# Designing a minibinder for archaeal ribosomal protein eL33

The target was large ribosomal subunit protein eL33 from Archaea.

Target sequence: MKGIILNYARGKHNQRNHHMLIEIEGVKSREEASRFIGRKVIWKSKTGKKIMGKIVKPHGEKGVVRARFDIGLPGQALGDEVLIR

Starting binder sequence: DEEEEEYYGGMDREDQEDMLDAIAELAEKGLDDILRDILGNLSREDLERAKRVILEFKRLRKRNGRVSSKTLRRMFRMLYEMKERAEEAAEQ

Predicted structure:
């Protein structure tokens, strides 16, 4: 399953870049997005670096979720594709 | 309650509470198929037990304003053990 990183999620300053909003491909509702709670997400940089994360909750009433990554993502990750396991 | 509490409790605890809140919404809506996607293909008995754990989280937060990190870890451990049992039973 694939998703697109939309933006940094709003949060506390000490957790900058760890939380991202992700639009899940083919998902159109909060209920369907909820099926992904707890799933792993993987962002892969152009150099092959992988940063792992986990989906925490749906965000809004459409196919967007908030995910927490193990380490903060760089700004170049915005608009990038992620794998959802 | 400043930097250390914000780092330990806010980072892990807030995400855990947000996750349980989202799951509780599904339980309140009766969306059992979605719950099983998240929590595992639980028996009816274990799914009802899982719902009770989630409702206790909501009750404690309403009463106390928050739920301790120890209690949250216990609740997640209970849910995880149910999922593991369901997976082991399916292998039998």
């Amino acid at each position: 399953m694939k998703g697109i990183i939309l933006n940094y999620a709003r949060g506390k300053h000490n957790q900058r870049n760890h939380h991202m909003l992700i639009e899940i491909e083919g998902v159109k509702s909060r209920e369907e997005a909820s099926r992904f709670i707890g799933r792993k997400v993987i962002w892969k940089s152009k150099t092959g670096k992988k940063i792992m994360g986990k989906i925490v909750k749906p965000h809004g009433e459409k196919g967007v979720v908030r995910a927490r990554f193990d380490i903060g993502l760089p700004g170049q990750a915005l608009g990038d594709e992620v794998l959802i396991r | 309650d400043e930097e250390e509490e914000e780092y330990y409790g806010g980072m892990d605890r807030e995400d855990q509470e947000d996750m349980l809140d989202a799951i509780a919404e599904l339980a309140e809506k009766g969306l059992d198929d979605i719950l099983r996607d998240i929590l595992g293909n639980l028996s009816r008995e274990d799914l009802e037990r899982a719902k009770r754990v989630i409702l206790e989280f909501k009750r404690l937060r309403k009463r106390n304003g928050r739920v301790s990190s120890k209690t949250l870890r216990r609740m997640f451990r209970m849910l995880y053990e149910m999922k593991e049992r369901a997976e082991e039973a399916a292998e039998q």

All structures and binding outcomes here were computed, not measured.

## The N-terminal loop and neighboring helices

The first mutant was M11L/I34V. Binder M11, in the N-terminal loop, grazed target R68, while I34, in helix 2, lay against target E31, S34 and R35. Relative to the starting design, the mutant was predicted to bind better, and it became the parent. L11 packed against target K54 and R68, and V34 kept S34 and R35. Leucine may have suited the hydrocarbon stems of those basic residues, although neither substitution was tested alone.

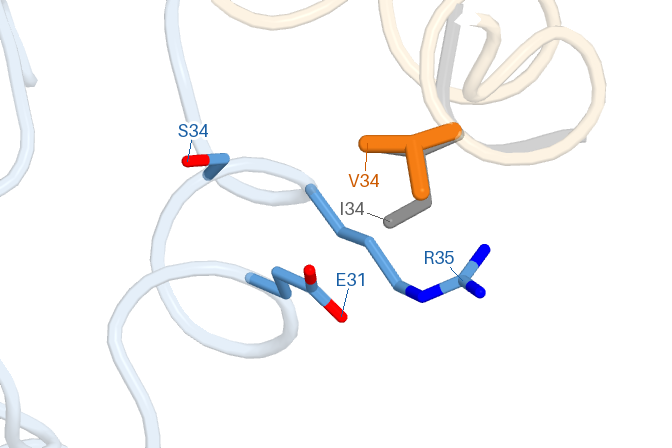
I34V beside target E31, S34 and R35, with the old side chain gray, the new one orange and target residues blue. Each close-up shows one of several predicted models, with close polar atoms joined by dashes; only those that persist from model to model count as bonds in the text.

L11S/D12E/D18E changed that leucine and two aspartates: D12 formed a salt bridge with target R68, and D18, in helix 1, with R66. This form was modelled to grip far less tightly than the parent. Both glutamates kept the bridges, but S11 only brushed target H13. Lost nonpolar packing probably contributed, and the longer acids may also have fitted poorly.

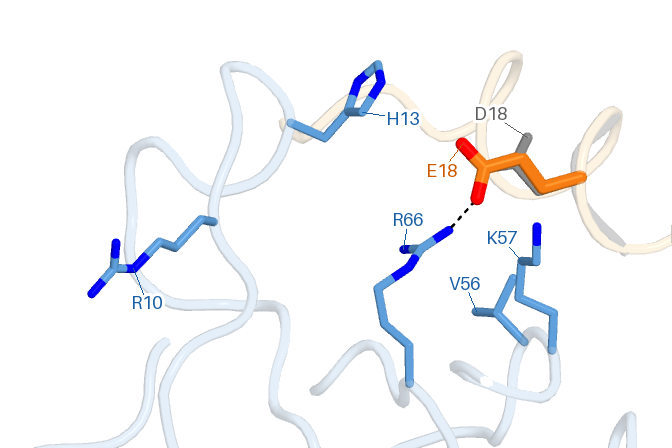
D18E with target R10, H13, V56, K57 and R66.

D1S/E91A removed acids from the two ends of the binder, neither in steady contact with the target. The prediction placed it above the parent, and both substitutions were carried forward. The new residues made no steady contacts either. A salt bridge appeared between binder E6 and target K40, but the contacts offered no direct explanation of the substitutions' effect.

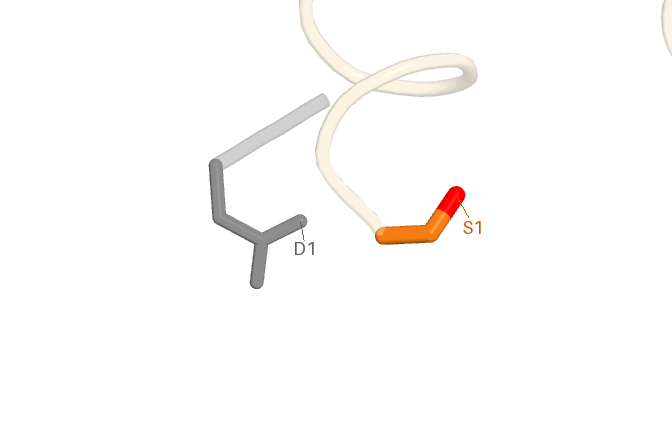
D1S, with the old binder laid onto the new pose and no target residue near enough to draw.

In E14W/D37W, tryptophans replaced helix 1 residue E14, which rested on target K12, and helix 2 residue D37, which packed and formed a salt bridge with target R35. Relative to the parent, predicted binding was much worse. W14 met target H13, while W37 lay on R35 and I37 and hydrogen-bonded to the I37 backbone. The binder shifted, however, and its E6 and Y7 lost their backbone hydrogen bonds to target K54. The bulky rings probably did not fit the original pose.

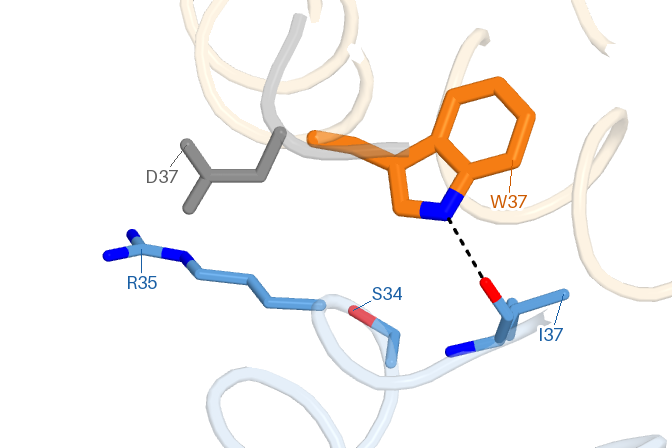
D37W with target S34, R35 and I37.

E5P/D33I altered binder E5, which brushed target K54, and D33, which bridged to target R35 but also lay near the like charge of E31. This form was expected to grip far less tightly. P5 had no steady contact, I33 hardly reached R35, and binder Y7 lost its bond to K54. Either the missing charge pair or a proline-constrained loop could have been responsible.

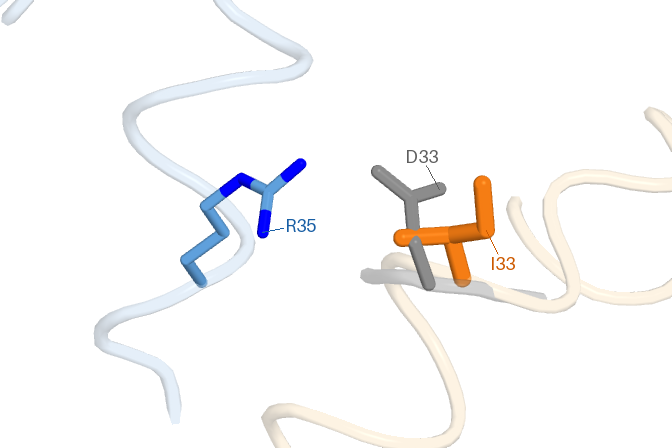
D33I beside target R35.

E5D/L11V/E25D shortened three binder side chains: E5 beside target K54, L11 on K54 and R68, and E25, which paired with R30 from helix 1. Modelling put the mutant far below the parent. V11 retained both partners and binder G9 gained a backbone bond to K54, but neither new aspartate held a contact. Aspartate at 25 was apparently too short to reach R30.

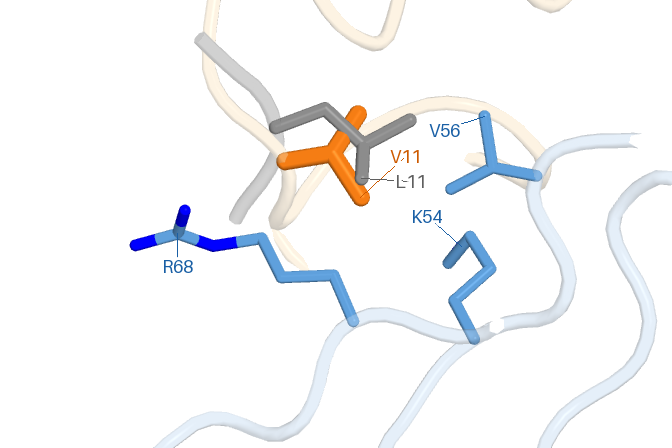
L11V with target K54, V56 and R68.

## Helix 1 and the flanking contacts

M19R/I23L changed the nonpolar face of helix 1, where M19 covered target I37 and V56, and I23 also met I37. The mutant was predicted to bind much worse than the parent. R19 kept I37 and hydrogen-bonded to the backbone of target I55, but left V56, while L23 had no steady partner. Binder Y7 and L11 also lost contact with target K54. A new hydrogen bond seemed poor compensation for disrupting a hydrophobic patch.

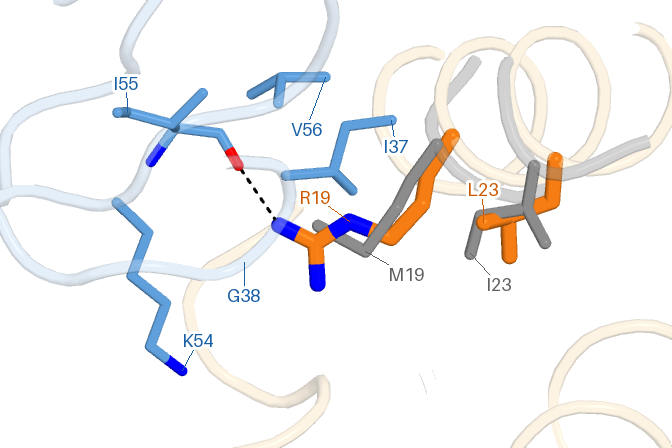
M19R and I23L with target I37, G38, K54, I55 and V56.

Y8Q/D33Q put glutamines in place of binder Y8, which grazed target K54, and D33, a partner of target R35. The modelled grip was far looser. Neither glutamine made steady contact, binder E6 lost its bridge to target K40, and both E6 and Y7 lost their backbone bonds to K54. As with D33I, removing the charge may have mattered, though the loop was again disturbed too.

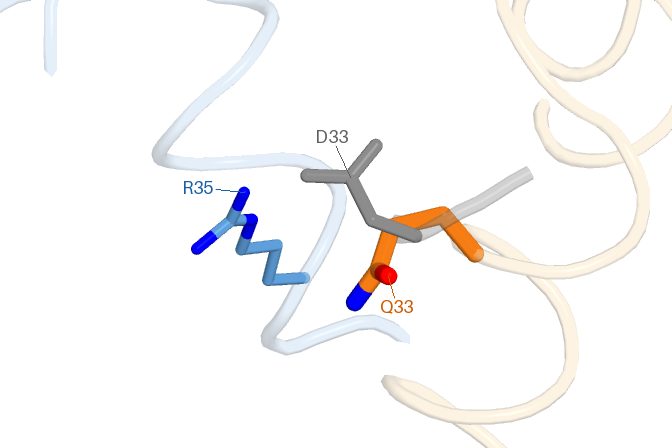
D33Q beside target R35.

E6Q/D15H/M19L involved three well-connected binder residues. E6 engaged target K40 and K54, and M19 lay on I37 and V56. D15 bridged to both R66 and R68, hydrogen-bonded to H19 and packed on H19 and V56. The prediction fell far below the parent, with no reliable bound arrangement from which to read contacts. Losing the carboxylate shared by two arginines was a plausible cause, but was not isolated.

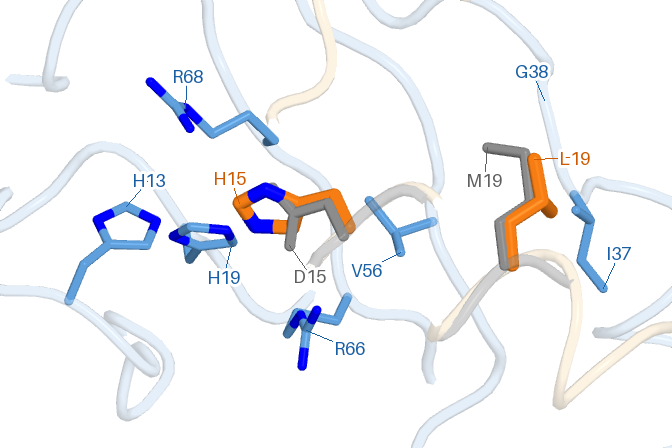
D15H and M19L, laid onto the parent's pose, with target H13, H19, I37, G38, V56, R66 and R68.

Y7L/Y8G/I38V replaced two loop tyrosines and a helix 2 isoleucine. Y7 bonded to target K54 through its backbone, Y8 grazed K54, and I38 packed on target R35 and I37. Predicted binding improved, making this the new parent. L7 and V38 preserved their predecessors' contacts, and G8 still grazed K54. Binder G9 gained a backbone bond to K54 and L11 reached target V56, although E6 lost its bridge to K40. A less bulky, more flexible loop may have settled better along the target strand.

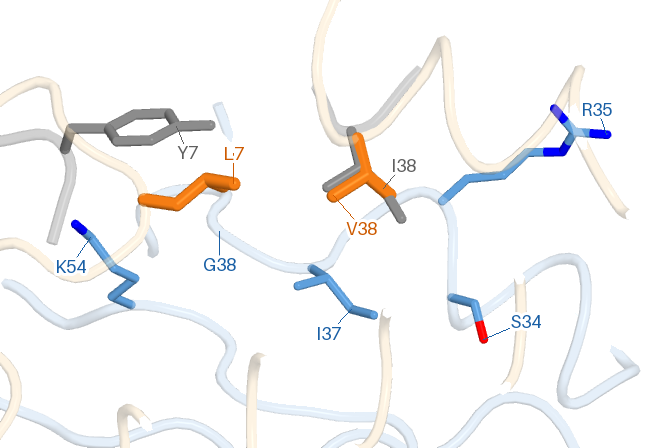
I38V and Y7L with target S34, R35, I37, G38 and K54.

## The ends of helix 1 and the turn into helix 2

E14T/L26H changed binder E14, now hydrogen-bonded to target H13, and L26, which lay against target S34. This form was computed to hold the target far less tightly. T14 packed on H13 and H26 added a hydrogen bond to S34. However, binder L11, L31 and V34 lost packing against target V56, E31 and S34, respectively. The more polar histidine may have unsettled its nonpolar neighbors.

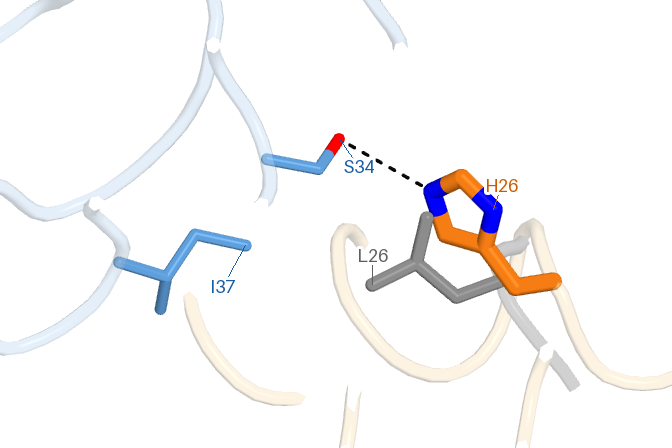
L26H with target S34 and I37.

E14D/L31I shortened the partner of target H13 and changed the branching of binder L31, a loop residue resting on target E31. Modelling placed it below the parent. I31 kept its contact, whereas D14 lost the hydrogen bond and only skimmed target K12, suggesting that glutamate's reach was useful.

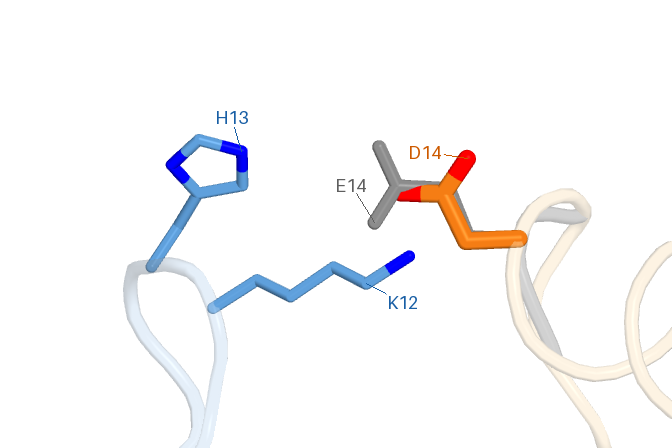
E14D with target K12 and H13.

D18E/D33Q combined substitutions previously tried in separate mutants. In this parent, D18 bridged to both target K12 and R66, and D33 to R35. Relative to the parent, binding was expected to be much worse. E18 kept only R66, Q33 had no steady partner, and binder L31 and V34 lost their packing on the target helix. The aspartates probably supplied a better-fitting length at 18 and a useful charge at 33.

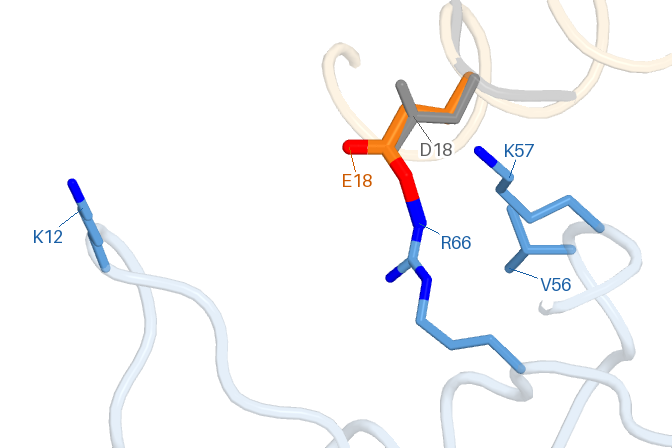
D18E with target K12, V56, K57 and R66.

## Around target I37 and V56

M19F/D37S replaced the methionine spanning target I37 and V56 and an aspartate paired with target R35. The predicted grip was weaker. F19 touched target I37 and G38 but not V56, and S37 met R35 without a salt bridge. Binder L11 also lost V56, and V38 lost R35. The rigid ring perhaps could not follow methionine's path, though the missing charge could also account for the result.

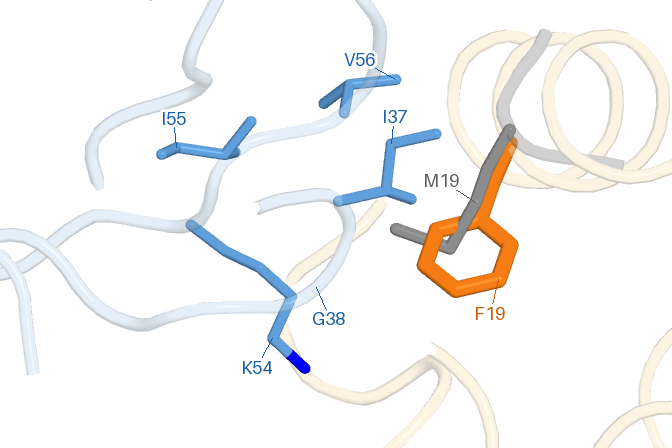
M19F with target I37, G38, K54, I55 and V56.

G8W/G9Q/I23W enlarged binder G8, which grazed target K54, G9, whose backbone bonded to K54, and I23, which lay on target I37. The calculation put it far below the parent. W23 still met I37, but W8 and Q9 only brushed K54. Binder L11 and M19 both left target V56, and V34 left S34. The added bulk probably kept the binder from seating closely.

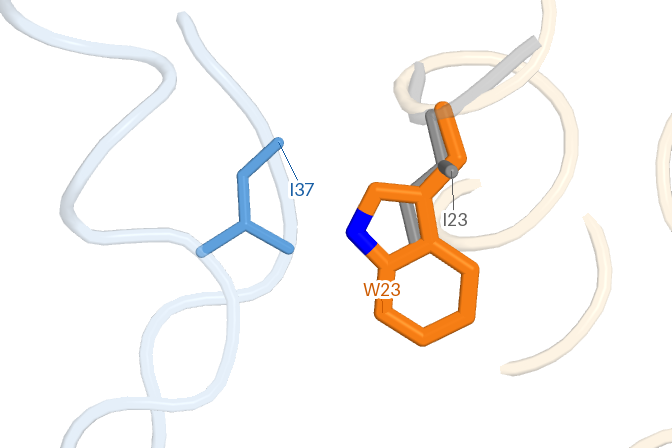
I23W beside target I37.

E6S/L11V/L31F altered binder E6, backbone-bonded to target K54, L11, on K54, V56 and R68, and L31, on target E31. The mutant was predicted to bind worse than the parent. S6 and F31 preserved their contacts, but V11 did not reach V56. Binder L7 gained target I37 as M19 lost it, and D33 approached the like charge of target E31. Valine may have been too short, although the rearrangement extended well beyond it.

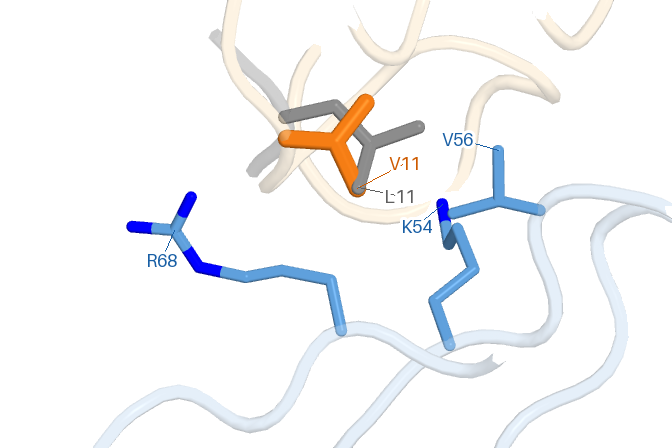
L11V with target K54, V56 and R68.

L7D/D15K/V34W changed binder L7, backbone-bonded to target K54, D15, which engaged H19, V56, R66 and R68, and V34, on target S34 and R35. This form was modelled to grip far less tightly, and no dependable pose emerged. Lysine at 15 would have faced two arginines of the same charge, a likely source of repulsion, though the other substitutions may have contributed.

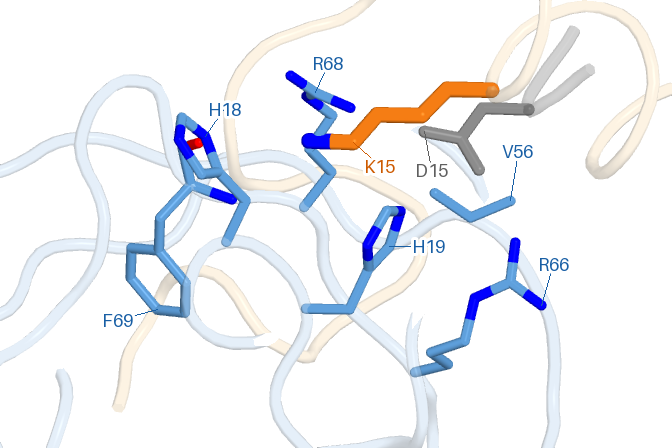
D15K, laid onto the parent's pose, with target H18, H19, V56, R66, R68 and F69.

## What the target favored

The best design was the parent established by Y7L/Y8G/I38V, which also carried D1S, M11L, I34V and E91A. It had a confidently modelled interface and was predicted to bind far better than the starting design.

Final binder sequence: SEEEEELGGGLDREDQEDMLDAIAELAEKGLDDVLRDVLGNLSREDLERAKRVILEFKRLRKRNGRVSSKTLRRMFRMLYEMKERAEEAAAQ

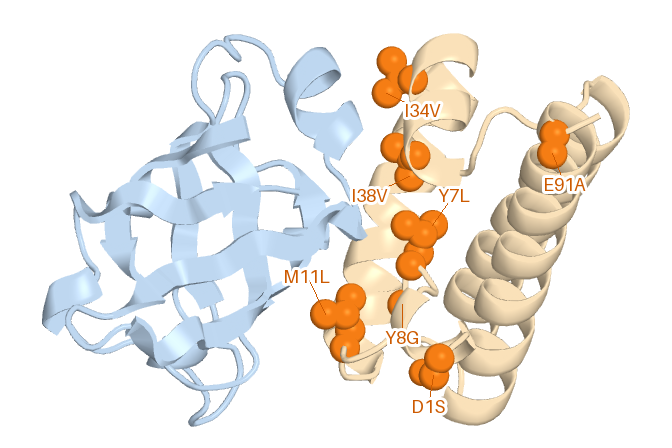
The final complex, with the target pale blue, the binder pale orange and side chains that differ from the start as orange spheres.

Because substitutions always came in groups, the preference at any one position remained an inference. The predictions favored acids facing the target's basic residues: binder D15 between R66 and R68, D12 at R68, D18 at K12 and R66, E25 at R30, and D33 and D37 at R35. Length seemed to matter too, with aspartate preferred at 18 and glutamate at 25 and at 14, opposite target H13.

They also favored moderately sized nonpolar side chains: binder L11 and M19 over target V56, M19, I23 and V38 around I37, and L26, L31 and V34 along the target helix. Backbone hydrogen bonds from binder positions 6, 7 and 9 held target K54, with glycines at 8 and 9 apparently helping the loop fit. The changes to avoid, on these predictions, were neutralizing or reversing the paired acids, especially D15, making the packing residues polar, and crowding the interface with large aromatic rings.